Side-chain replacements in a minibinder against a CAP-Gly domain protein

The starting design was a 64-residue minibinder that lay against its target, a CAP-Gly domain-containing protein from Spiruromorpha, mainly through its third helix and the tail that followed.

Target: MIQASNEGELISKRDIGKKVIVGRVGSGTLMYVGPVEGKTGIFCGIELDRPEGKHDGTYQGIAYFHCAPQHGIFAPSYKVELLQQVPISVKREESSKKFYN

Starting design: NSNYSYSGEEADRMADILAKIKGKKTAKRILKRMLEDLKKNGVSKSDPMFQLLFMMVQHLQADN

Binder residues F54, V57, Q58 and Q61 gathered around the target's loop at T40. Binder D12, M55 and H59 met the target's helical Y78 and K79, while A62 and D63 reached P76 and the strand at I73 and F74. All structures and changes in binding described here were computed, and none was measured in a laboratory. Each trial altered the working design, the best one up to that point.

Trial 1. The binder received K to H at position 39 and Q to M at position 61, and predicted binding was far weaker. Binder K39 had no lasting contact, but Q61 had hydrogen-bonded to target K39 and T40. Methionine lacks glutamine's amide, a plausible cause, although the two replacements were not separated. The variant could not be placed reliably.

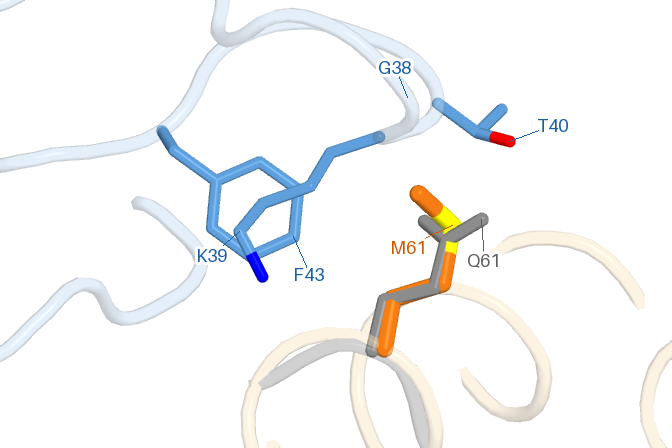
Q to M at position 61, overlaid on the earlier pose near target K39 and T40, with the old side chain gray, the new one orange and target residues blue. Dashes in these pictures mark polar contacts in a single prediction; the description keeps to bonds found in a majority of the models.

Trial 2. With K to V at position 39 and Q to Y at position 51, the modelled interaction was greatly weakened. No dependable pose emerged. Neither original residue, in the second and third helices respectively, had held a steady contact with the target, so the contacts did not explain the loss.

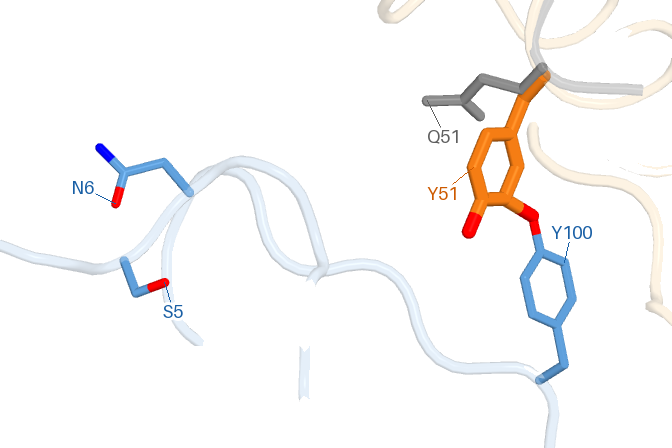
Q to Y at position 51, with target S5, N6 and Y100.

Trial 3. Replacing D with Y at position 12 was expected to lower affinity sharply. From the first helix, the aspartate had hydrogen-bonded to target Y78 and formed a salt bridge with K79. A bulky, neutral tyrosine cannot supply that charge pairing, which may be why the binder found no clear placement.

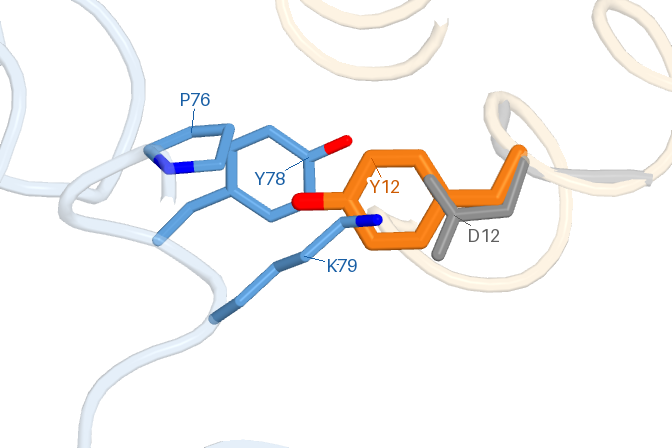
D to Y at position 12, overlaid on the earlier pose near target Y78 and K79.

Trial 4. The variant with Q to A at position 61 was predicted to bind much less tightly than the working design, and its pose was uncertain. Alanine has neither the length to lie along target K39 and T40 nor an amide to bond with T40. This single replacement showed that the glutamine mattered in its own right.

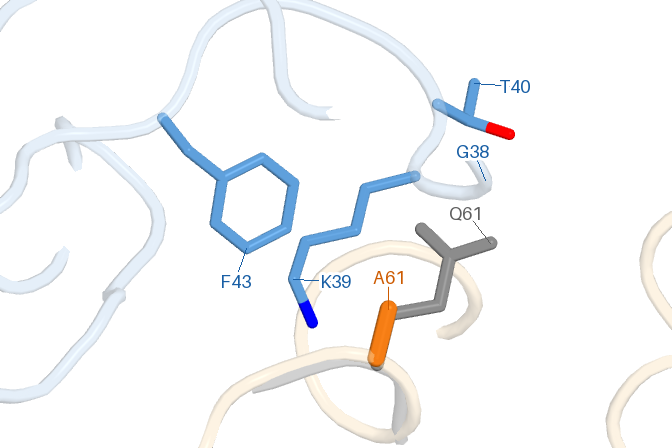
Q to A at position 61, with target K39, T40 and F43.

Trial 5. After Y to L at position 6 and D to A at position 63, computed binding was far weaker. Binder Y6 had stayed clear of the target, whereas D63 had lain against target K54 and I73 and hydrogen-bonded to H55 and the F74 backbone. Losing the carboxylate was the likelier cause, but the shared result and unresolved pose left this open.

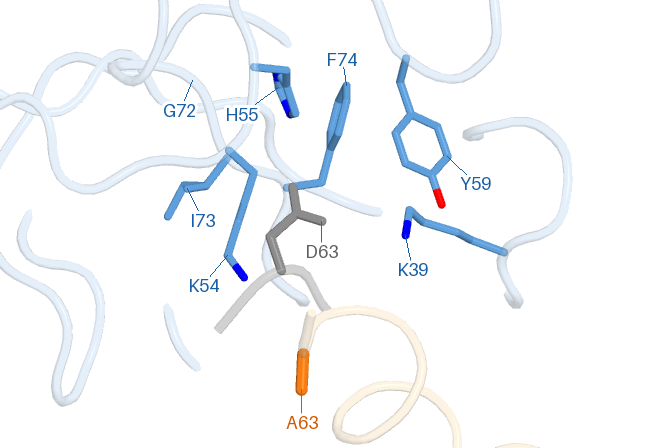
D to A at position 63, overlaid on the earlier pose near target K54, H55, I73 and F74.

Trial 6. With G to K at position 8 and A to V at position 62, the predicted interaction was severely weakened, leaving no trustworthy pose. Binder G8 had grazed target Y78, and A62 had rested on P76. Both replacements added bulk close to the target, so either might have crowded the interface.

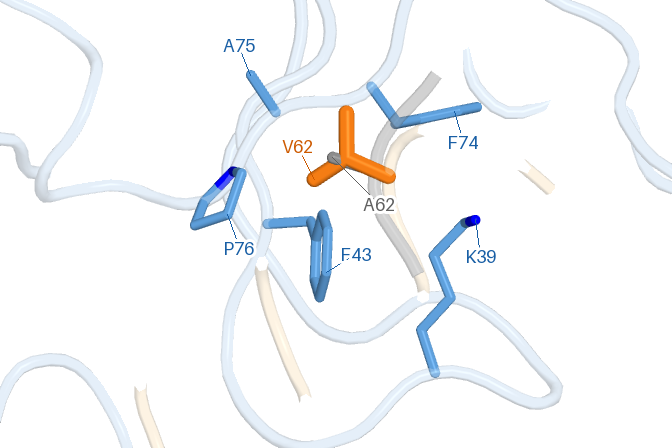
A to V at position 62, overlaid on the earlier pose near target F74, A75 and P76.

Trial 7. Q to S at position 61 was expected to reduce affinity greatly. Serine can form hydrogen bonds, but it is probably too short to reach target T40 as glutamine had. The complex was again poorly defined, suggesting that polarity alone was not enough here.

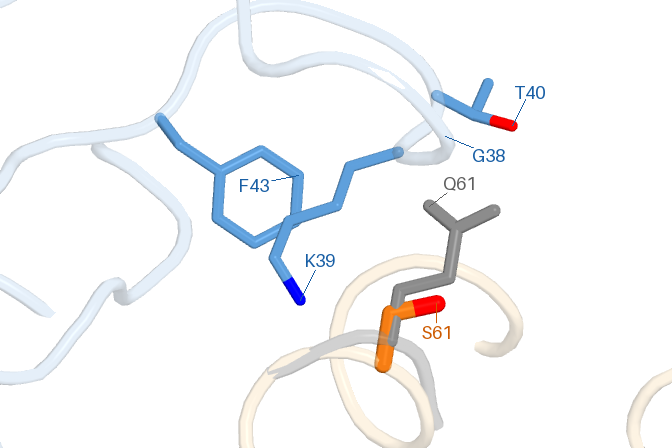
Q to S at position 61, with target K39 and T40.

Trial 8. The variant with Q to A at position 51 and Q to K at position 58 was modelled as binding far less tightly, with no settled pose. Binder Q51 had lacked stable contacts, while Q58 had hydrogen-bonded to the backbone of target T40 and I42 and nestled against F43 and P76. An amide both donates and accepts hydrogen bonds, whereas lysine only donates and brings a charge. That made position 58 the stronger suspect, without proving it.

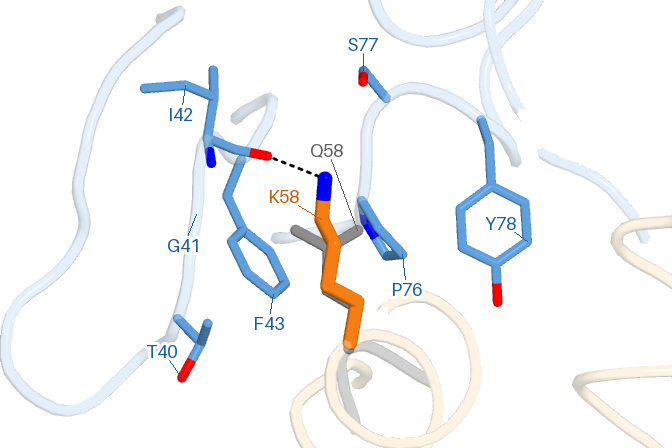
Q to K at position 58, with target T40, I42, F43 and P76.

Trial 9. Following E to R at position 9 and Q to S at position 61, predicted binding was much weaker. Binder E9 had only brushed target R24, and arginine would bring like charges together. However, the serine alone had already cost the binder a reliable pose, so the same loss here revealed little about position 9.

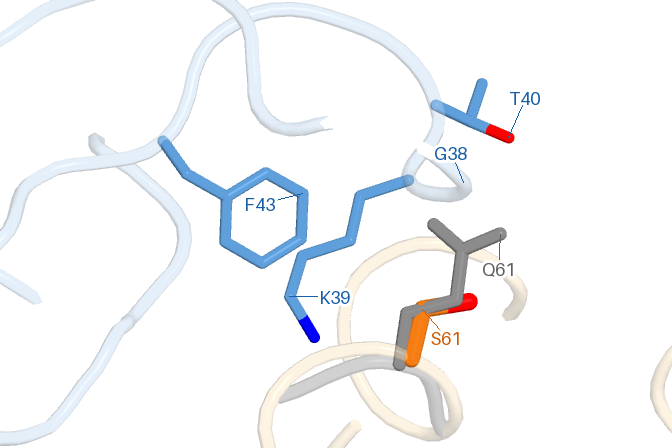
Q to S at position 61, overlaid on the earlier pose near target K39 and T40.

Trial 10. With Y to V at position 6 and D to N at position 63, the computed interaction was greatly weakened. Position 6 remained away from the target. N63 merely skimmed target K54, and the contacts with H55, I73 and F74 were gone. Asparagine is close to aspartate in shape, so the negative charge probably mattered, although both trials at position 63 also changed Y6.

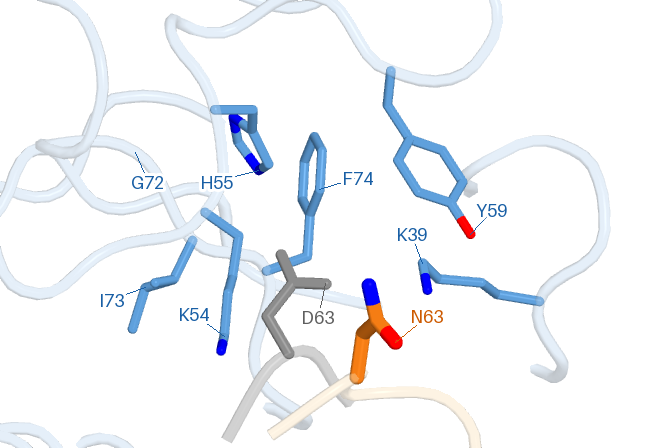
D to N at position 63, with target K54, H55, I73 and F74.

Trial 11. F to L at position 54 was expected to raise affinity. The phenylalanine, in the third helix, had pressed against target I2 and T40, while leucine only grazed T40. The pose shifted, and binder A62 left target P76. The smaller side chain may have let the helix settle differently, but these lost contacts did not explain the gain. This variant became the working design.

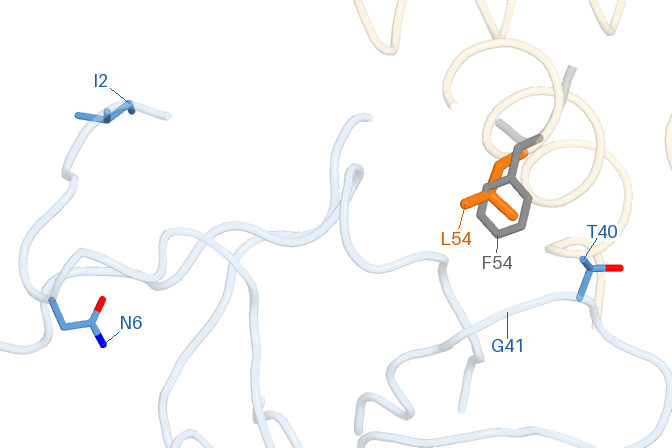
F to L at position 54, with target I2, T40 and G41.

Trial 12. The variant with S to R at position 5 was predicted to bind about as tightly as the working design. The serine, in the binder's opening loop, had made no steady contact, and the arginine only just reached the target's own S5. Such a marginal touch apparently added little, and the replacement was not kept.

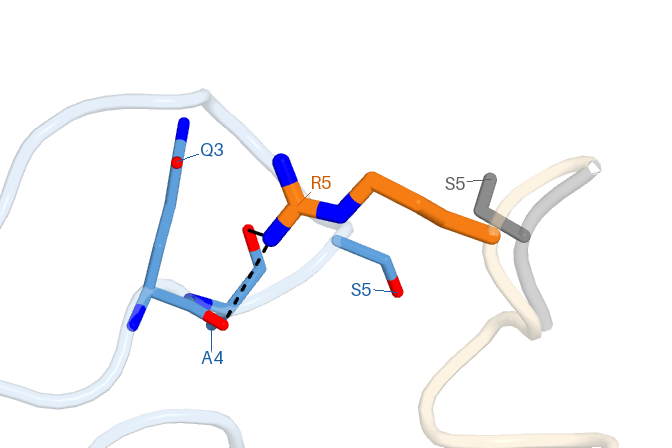
S to R at binder position 5, with target Q3, A4 and S5.

Trial 13. After G to P at position 8 and K to E at position 45, modelled binding was about the same. Proline sat against target Y78, which glycine had scarcely touched, while loop position 45 stayed out of contact. The extra packing brought no net benefit in this pair, and the working design was unchanged.

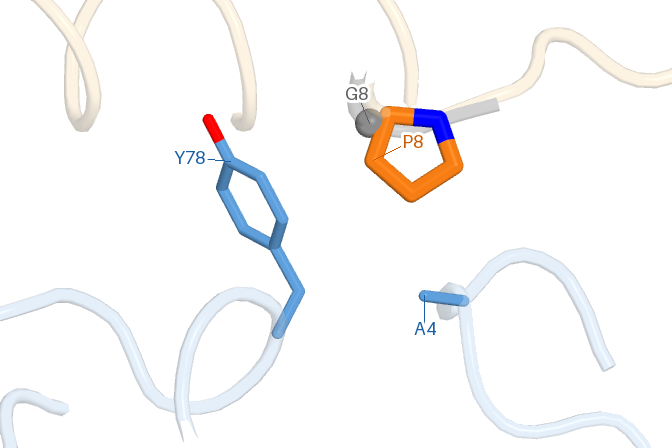
G to P at position 8, with target A4 and Y78.

Trial 14. With L to W at position 54 and Q to N at position 58, the predicted interaction was far weaker and the pose uncertain. Tryptophan put a large ring system where leucine had lightly met target T40. Asparagine kept the amide but shortened its reach toward the backbone of T40 and I42. Either could have been responsible.

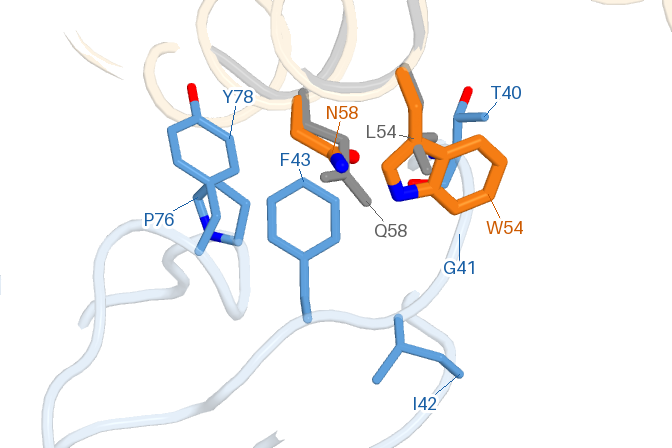
L to W at position 54 and Q to N at position 58, overlaid on the earlier pose near target T40, I42, F43 and P76.

Trial 15. E to A at position 9 was expected to leave affinity essentially intact. In the working design, E9 formed a salt bridge with target R24, and alanine made no lasting contact. The bridge thus seemed dispensable, as charge pairs open to water often are. The working design kept its glutamate.

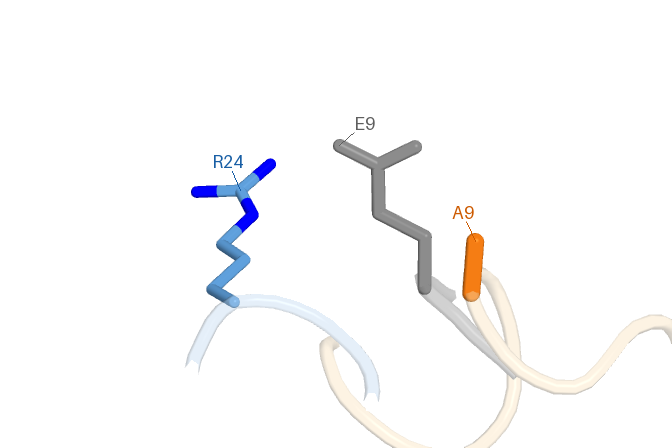
E to A at position 9, with target R24.

Trial 16. The variant combining S to R at position 5 with K to E at position 45 was predicted to bind more tightly than the working design. R5 held no steady contact, but E45 now lay against target I2. Binder L54 gained contacts with target I2 and A4, and A62 returned to P76. The arginine alone, and the glutamate alongside P8, had made little difference, so the gain may have needed the combination. Both replacements were kept.

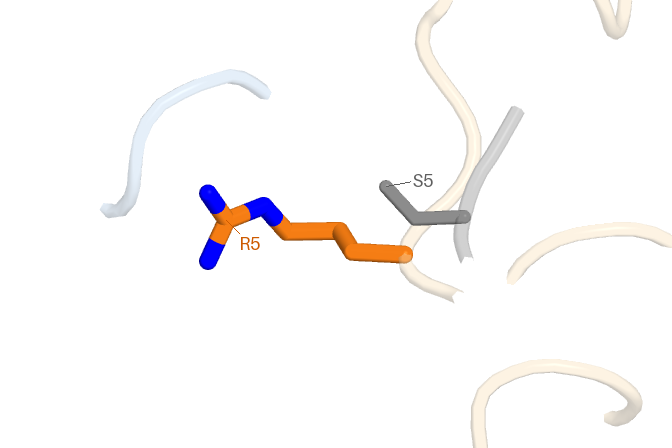
S to R at binder position 5, with no target residue near enough to be drawn.

This last variant was the best overall. It carried R5, E45 and L54, had a confidently modelled interface, and was predicted to bind better than the starting design.

Final design: NSNYRYSGEEADRMADILAKIKGKKTAKRILKRMLEDLKKNGVSESDPMFQLLLMMVQHLQADN

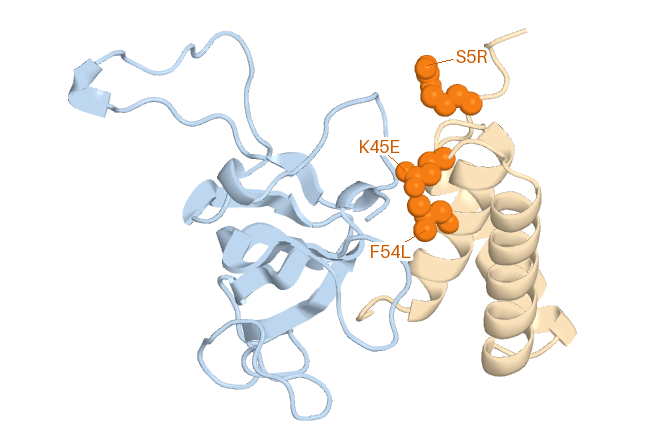
The final complex, with the target pale blue, the binder pale orange and the side chains that differ from the start as orange spheres.

For this target, the predictions favored a polar core with well-matched reach and charge. The clearest preferences were for aspartate at binder position 12, facing target Y78 and K79, and glutamine at 61, bonding to the K39 and T40 loop. Paired replacements also pointed, less firmly, to glutamine at 58 for the backbone of target T40 and I42, aspartate at 63 near target K54 and H55, and a small alanine at 62 against P76. Binder M55, V57 and H59 completed this core but were never varied.

At the edge, the predictions favored leucine over phenylalanine at binder position 54, which joined E45 and F50 around target I2, and they favored R5 and E45 together. The salt bridge to target R24 appeared optional. The changes to avoid were shortening the glutamines or removing their amides, neutralizing the aspartates and, more tentatively, adding bulk at positions 54 and 62.